# A nanobody against a Rhizobiaceae antibiotic biosynthesis monooxygenase

The target was an antibiotic biosynthesis monooxygenase from Rhizobiaceae.

Target sequence: MNVMTLTKSRTSIFRVDRMTCPADHRLALEDRLAIIHGYFETLPGCLYNKVAIADGGETVHLVTIVEWESQKALADAKAKVAEFYGAIDFDPKAFMAERGIVAEFGTYAGLAI

Starting nanobody, numbered sequentially along the chain: EVQLVESGGGLVQAGDSLRLSCTASGRTGSIYATAWFRQAPGKEREFVSVIKVSTGKTDYADSVRGRFSISADSAKNTVYLQMNSLKPEDTAVYYCAVFLLPRGGSSRRGSGGIHWGQGTQVTVSS

Computed backbone of the complex, before any changes:
């Protein structure tokens, strides 16, 4: 216990985002998620990166699940992602607003279980 | 599927120039953007430069801005990285990467996201 007490337990961080998207904008959203989540895989500390969908008729529901090795890895990734958006001339807030896409953002600490 | 071939790496002296090439073949119509990344020994991989296919817009990491220039020759499906005023800290394996649209102009399942080349070594001696 003494040695393990001195060793800080590493806790990964999950970003779990849920999106509601009108069905007629689904393909545009999927294209953007492919680019953005492809970029996430280039970033240090990205341990898991998946996008999933549930068909809801007039609307579709998407969830994105990205695991980062630490809070620092997540913070660094956010800065690099913002820079990348500028590089490819992408404004995610405007993109979603113009298409009626609503996002619910979630950040979770991983549990050692 | 897309295949990437990188070339142009080598050993050069500080202050020299070098040009890397990345040629794409296969389903190149699905390419949204092409980028260069680099990884030095013992360091994290880092972004170097990107060019957006549809607009030709480019961007650069601050560490290379003003020294490196990315360009494309669409007729050859080739993206270049011109590296001028090279420094020892530019020593790394340079990777070409393409950002792919999942549909590539159709609803066919594709490998959306990123596809990597095998890398080319650049070594800058003082």
């Amino acid at each position: 216990m003494n040695v393990m007490t001195l060793t800080k337990s590493r806790t990964s961080i999950f970003r779990v985002d849920r999106m509601t998207c009108p069905a007629d904008h689904r393909l545009a959203l999927e294209d953007r998620l492919a680019i953005i989540h492809g970029y996430f895989e280039t970033l240090p500390g990205c341990l898991y990166n998946k996008v999933a969908i549930a068909d809801g008729g007039e609307t579709v529901h998407l969830v994105t699940i990205v695991e980062w090795e630490s809070q620092k890895a997540l913070a660094d990734a956010k800065a690099k992602v913002a820079e990348f958006y500028g590089a490819i001339d992408f404004d995610p807030k405007a993109f979603m607003a113009e298409r009626g896409i609503v996002a619910e953002f979630g950040t979770y600490a991983g549990l050692a279980i | 599927e897309v295949q990437l071939v990188e070339s142009g790496g080598g050993l050069v002296q500080a202050g020299d120039s070098l040009r890397l090439s990345c040629t794409a073949s296969g389903r190149t119509g699905s390419i949204y953007a092409t980028a260069w990344f680099r990884q030095a020994p013992g360091k994290e991989r880092e972004f170097v430069s990107v060019i957006k296919v549809s607009t030709g817009k480019t961007d650069y990491a601050d560490s290379v801005r003003g020294r490196f220039s990315i360009s494309a020759d669409s007729a050859k499906n080739t993206v270049y990285l011109q590296m001028n005023s090279l420094k020892p800290e530019d020593t790394a394996v340079y990777y070409c990467a393409v950002f792919l649209l999942p549909r590539g102009g159709s609803s066919r399942r594709g490998s959306g996201g990123i596809h990597w080349g095998q890398g080319t070594q650049v070594t800058v001696s003082s």

Every structure and outcome here was a computed prediction, and none was measured in a lab.

## CDR3 and CDR2 against the target's helices

The first mutant, G113A in CDR3, was predicted to weaken binding greatly. The binder's Gly113 had just grazed Ala34 and Gly38 on a target helix, and with alanine there the nanobody could not be placed reliably. Glycine may have allowed a close approach or a backbone conformation that even a methyl group disturbed.

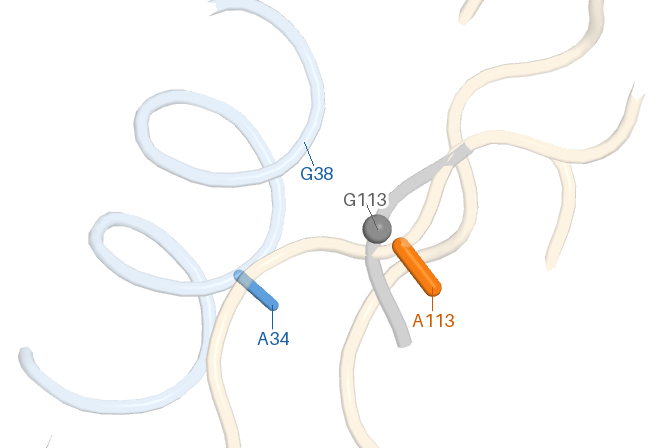
G113A laid onto the earlier pose near target Ala34 and Gly38, with the old side chain gray, the new one orange and target residues blue. Here and below, any dashes link polar atoms that lie close in one sampled model; the text goes by what most predictions agree on, which may be fewer bonds.

Pairing D59E in CDR2 with P102A in CDR3 left predicted binding essentially unchanged. The binder's Glu59 rested against target Ala87, as aspartate had. Its Ala102 gave up proline's packing against target Asp31 and Ala34 but made a backbone hydrogen bond to Asp31, plausibly through the amide hydrogen that proline lacks. Elsewhere, binder Val50 reached target Ala87 while binder Lys52 let go of target Ile88. Gains and losses may have cancelled, and the starting design remained the running best.

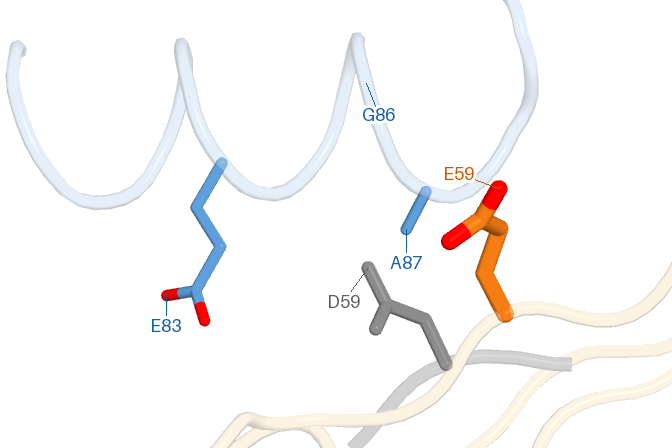
D59E beside target Glu83, Gly86 and Ala87.

L101G came out far behind in the prediction. The binder's Leu101 had lain across target Asp31 and Ile35, and without its side chain no convincing complex emerged. Glycine probably both removed that packing surface and made CDR3 floppier.

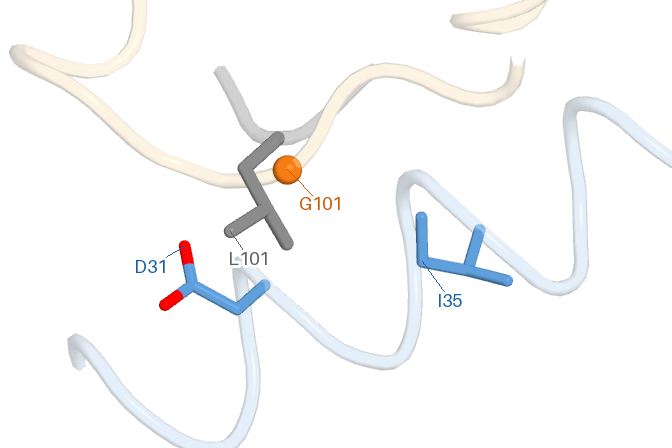
L101G laid onto the earlier pose, with target Asp31 and Ile35.

F99L, also in CDR3, was predicted to strengthen binding and became the running best. The binder's Phe99 had contacted target Ile35, Tyr39 and Phe84; leucine kept Ile35 and Phe84 and exchanged Tyr39 for Ile88. The nanobody shifted, bringing its Val50 onto target Ala87 and its Lys52 into a salt bridge with target Asp89, while its Tyr32 lost a hydrogen bond to target Arg32. The smaller, nonplanar side chain seemed to settle better into this hydrophobic patch.

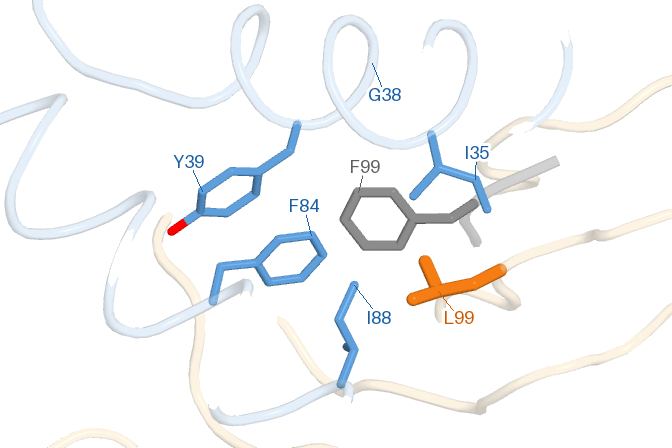
F99L among target Ile35, Gly38, Tyr39, Phe84 and Ile88.

## The loops around target Asp31 and Arg32

With Leu99 in place, Y32F in CDR1 had a strongly negative predicted effect. The binder's Tyr32 had been hydrogen bonded to the backbone of target Ile88. Phenylalanine, lacking the hydroxyl, leaned on target Ile35 instead. A new salt bridge from framework Glu44 to target Lys80 did not compensate, suggesting that the hydroxyl was an important anchor.

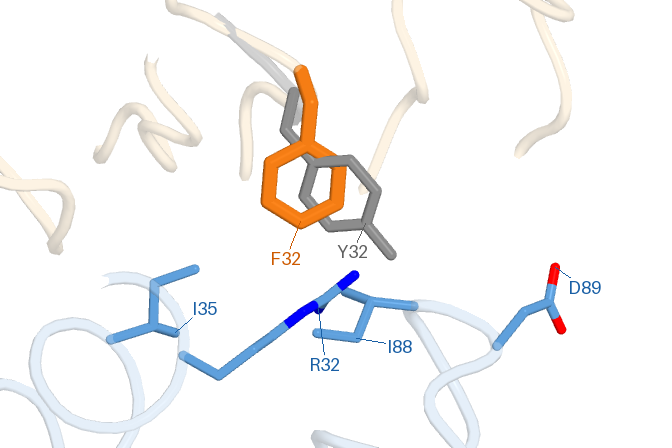
Y32F with target Arg32, Ile35, Ile88 and Asp89.

The double mutant D59H and P102H came out ahead in the prediction, and both mutations were carried forward. The binder's His59 simply preserved the contact with target Ala87. Its His102 kept proline's packing against target Asp31 and added hydrogen bonds to it from both backbone and side chain, while binder Val50 gained target Ile88. Offering donors to a carboxylate was the likelier source of the gain, but neither histidine was tested alone.

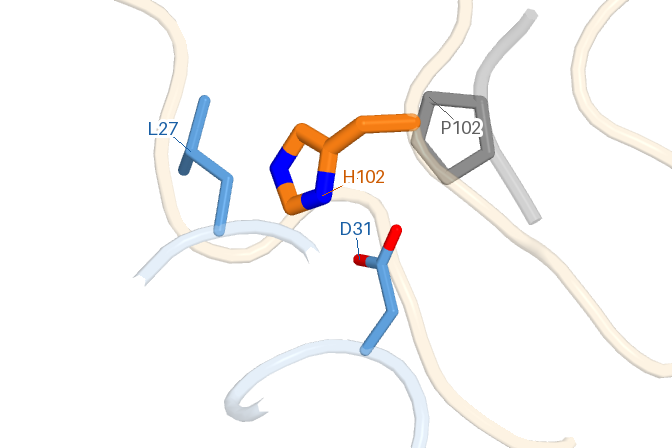
P102H beside target Leu27 and Asp31.

G113A, tried on this new running best, again made predicted binding much weaker. The binder's glycine had brushed target Asp31, Ala34 and Ile35, and this time alanine was modelled in firm contact with Ala34 and Ile35. That added packing did not explain the loss, which may have come from strain in the loop.

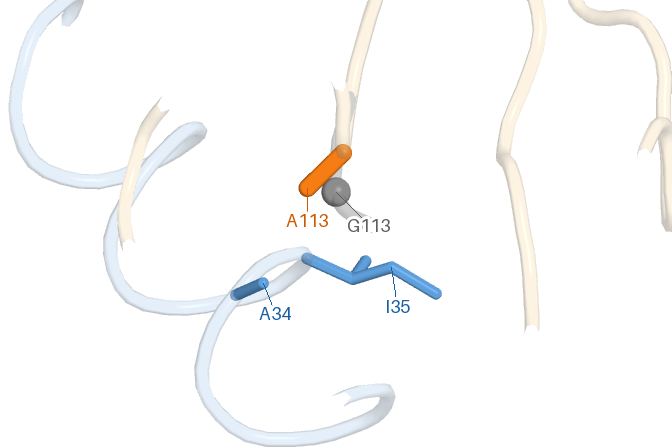
G113A against target Ala34 and Ile35.

R109K in CDR3 was roughly neutral in the prediction and was not kept. The binder's Arg109 had formed a salt bridge with target Glu30 while sitting near the like charge of target Arg26. Lysine made no lasting contact, so an attraction and a repulsion may have disappeared together at little net cost.

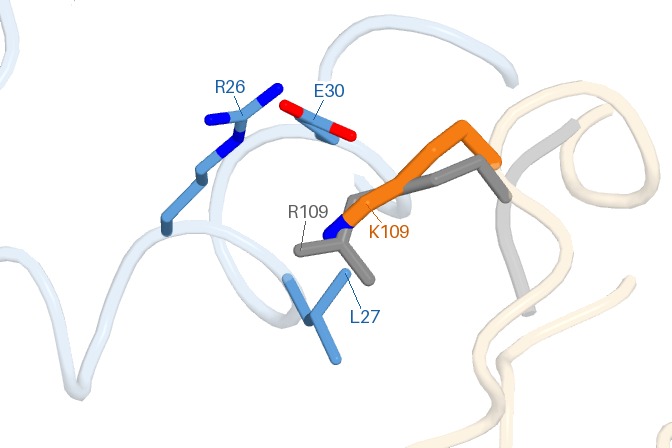
R109K with target Arg26, Leu27 and Glu30.

Together, Y32W and R109I were predicted to diminish binding. The binder's Trp32 spread over target Arg32, Ile35 and Ile88 but lacked tyrosine's hydrogen bond to the Ile88 backbone. Its Ile109 only skimmed target Glu30, with no charge to pair with it, and its His102 lost the side-chain hydrogen bond to target Asp31. The result fitted a need for the tyrosine hydroxyl, although either mutation could have contributed.

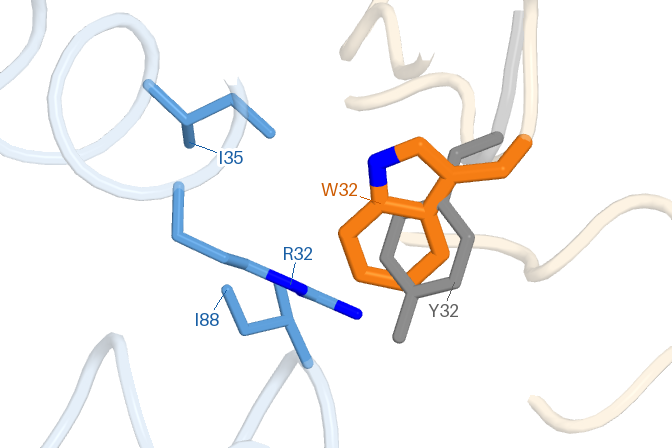
Y32W against target Arg32, Ile35 and Ile88.

T28L in CDR1 had a positive predicted effect and joined the running best. Neither threonine nor leucine made a persistent contact with the target, so there was no direct explanation. Nearby, however, binder Tyr32 gained a hydrogen bond to target Arg32 and packing against target Ile88. The mutation may have adjusted how CDR1 presented that tyrosine, outweighing a new approach of framework Glu44 to the like-charged target Asp76.

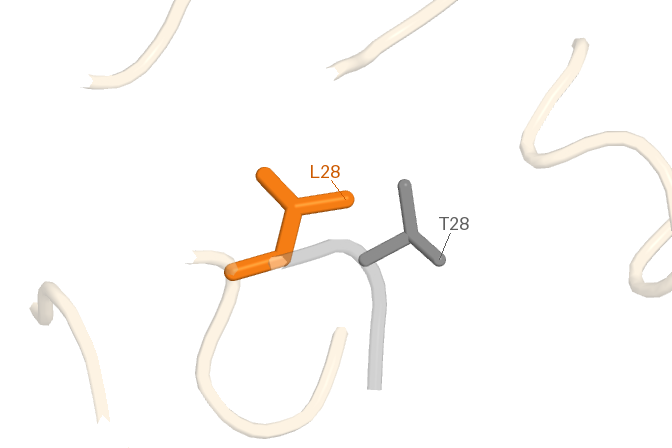
T28L, with no target residue close enough to be drawn.

Predicted binding was weaker with L101S. Serine replaced the binder leucine's packing against target Asp31 with a hydrogen bond to the same residue. In CDR2, Lys52 gained a salt bridge to target Asp89 but lost its hydrogen bond to the target's Ile88 backbone, and binder Val50 also parted from Ile88. As with glycine, the inference was that position 101 needed leucine's bulk, even beside an acidic residue.

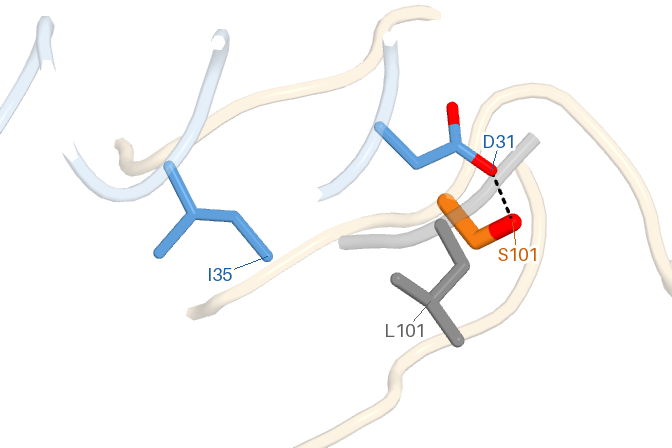
L101S beside target Asp31 and Ile35.

## The patch around target Ile35 and Ile88, and its rim

L99R was predicted to diminish binding severely. The binder's Leu99 had nestled among target Ile35, Phe84 and Ile88, whereas the arginine mutant found no dependable binding orientation. Burying a charge among those nonpolar side chains would be costly, and nearby target Arg32 offered only a like charge.

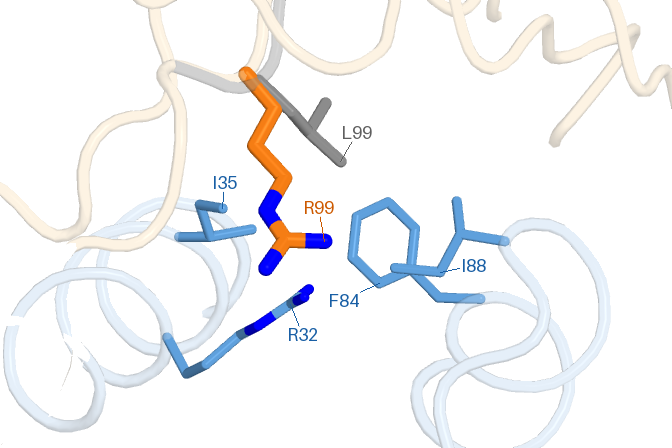
L99R laid onto the earlier pose, with target Arg32, Ile35, Phe84 and Ile88.

The combination of V50I in CDR2 and L101V in CDR3 fell far behind the running best in the prediction. The binder's Val50 had sat snugly on target Ala87 and Ile88, yet the larger isoleucine made only glancing contact with them. Its Val101 still met target Asp31, as leucine had. Isoleucine may have fitted poorly, or valine's branching near the backbone may have disturbed CDR3; this mutant could not separate the two.

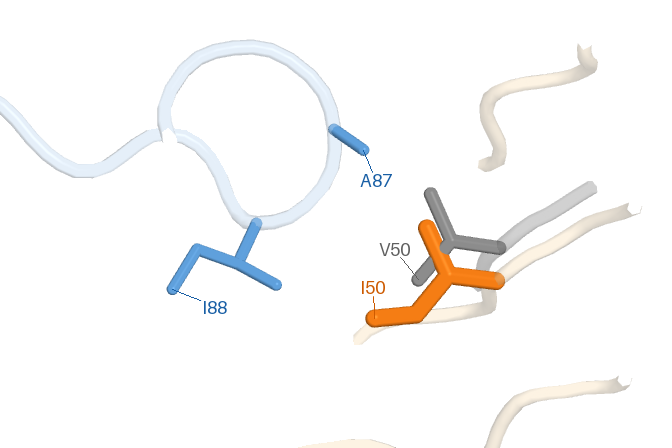
V50I beside target Ala87 and Ile88.

L100T was predicted to boost binding and became the running best. Leucine and threonine at this CDR3 position both made only marginal contact with target Ile35. The changes lay further along the loop, where binder His102 reached target Leu27 and the backbone of binder Gly112 hydrogen bonded to target Asp31. A smaller, more polar residue perhaps let CDR3 settle more closely against the helix.

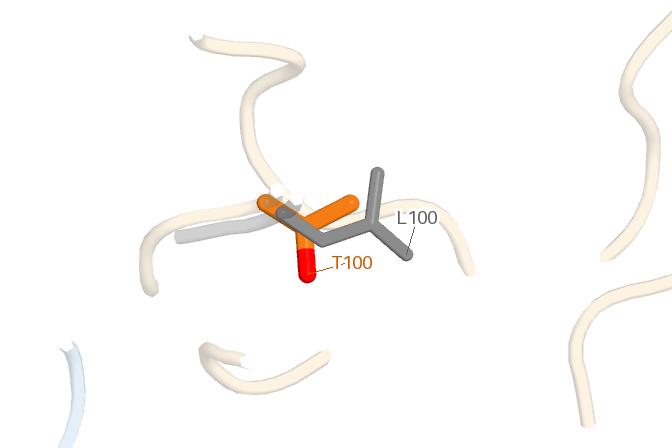
L100T, with no target residue near enough to appear.

The predicted effect of G113N was strongly negative. Where the binder's glycine had lightly touched target Asp31, Ala34 and Ile35, asparagine hydrogen bonded to Asp31 and pressed against the other two. However, the His102 and Gly112 contacts that the binder had just gained both vanished. The side chain appeared to make its own contacts at the expense of the surrounding loop.

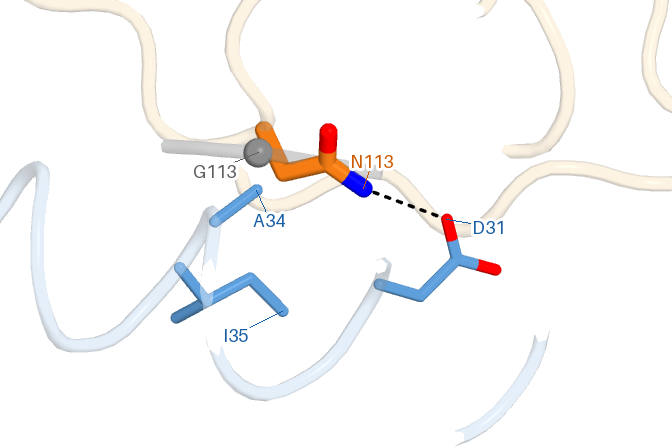
G113N with target Asp31, Ala34 and Ile35.

G113E likewise gave far weaker predicted binding. In place of glycine's light contact with the helix, no trustworthy arrangement of the complex was found. Repulsion from target Asp31 may have added to the trouble, but the uncharged replacements had also fared badly, pointing to a need for glycine itself.

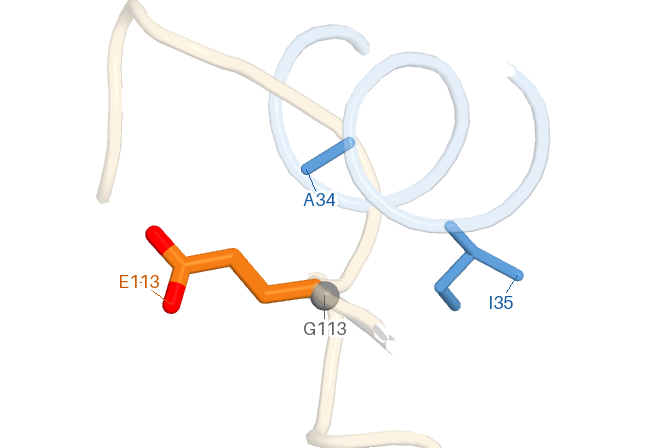
G113E laid onto the earlier pose, with target Ala34 and Ile35.

L99V was predicted to weaken binding, so leucine stayed. The binder's Val99 still contacted target Ile35 and Phe84 but no longer reached Ile88, and its Tyr32 lost packing against target Arg32 and Ile88. New contacts elsewhere, including framework Phe47 against target Phe84, did not make up the difference. Valine seemed to have suitable chemistry but too little reach.

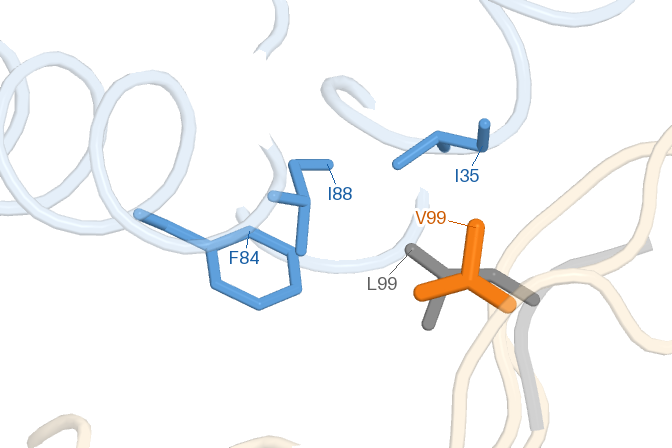
L99V among target Ile35, Phe84 and Ile88.

## The whole interface

The best design carried T28L, D59H, F99L, L100T and P102H. Its predicted binding was much stronger than that of the starting nanobody, and its interface was modelled with confidence.

Final sequence: EVQLVESGGGLVQAGDSLRLSCTASGRLGSIYATAWFRQAPGKEREFVSVIKVSTGKTHYADSVRGRFSISADSAKNTVYLQMNSLKPEDTAVYYCAVLTLHRGGSSRRGSGGIHWGQGTQVTVSS

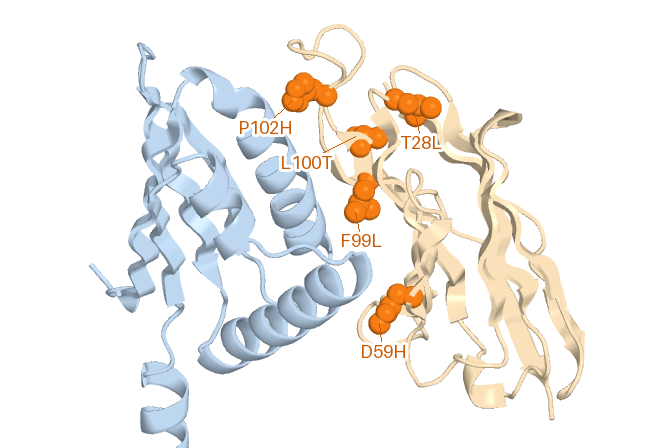
The final complex, with the target pale blue, the binder pale orange and the side chains that differ from the start shown as orange spheres.

The predictions favored a binder that covered the target's hydrophobic patch of Ile35, Phe84 and Ile88 with a medium-sized aliphatic side chain at position 99. Leucine did better there than the bulkier phenylalanine, the shorter valine or the charged arginine. Binder Ile114 and framework Phe37 and Trp116, none of them mutated, extended the packing toward target Gly38, Tyr39 and Thr42.

On one side of that patch, the predictions favored tyrosine at binder position 32, hydrogen bonded to the target's Ile88 backbone. In CDR2, Val50 and His59 lay against target Ala87, Lys52 held the same Ile88 backbone, and Lys57 paired with target Asp89. On the other side, target Asp31 was best met by the bulk of binder Leu101 and by hydrogen bonds from binder His102 and the Gly112 backbone, though His102 was only ever tested alongside His59. Binder Leu28 and Thr100 appeared to help indirectly, by arranging their loops.

The changes to avoid, by these predictions, were adding a side chain at binder position 113, putting a charge at 99, swapping Tyr32 for an aromatic without its hydroxyl, and shrinking Leu101. Several such mutants made new contacts and still came out behind, so an added contact seemed worthwhile only when the existing anchors and loop shapes survived.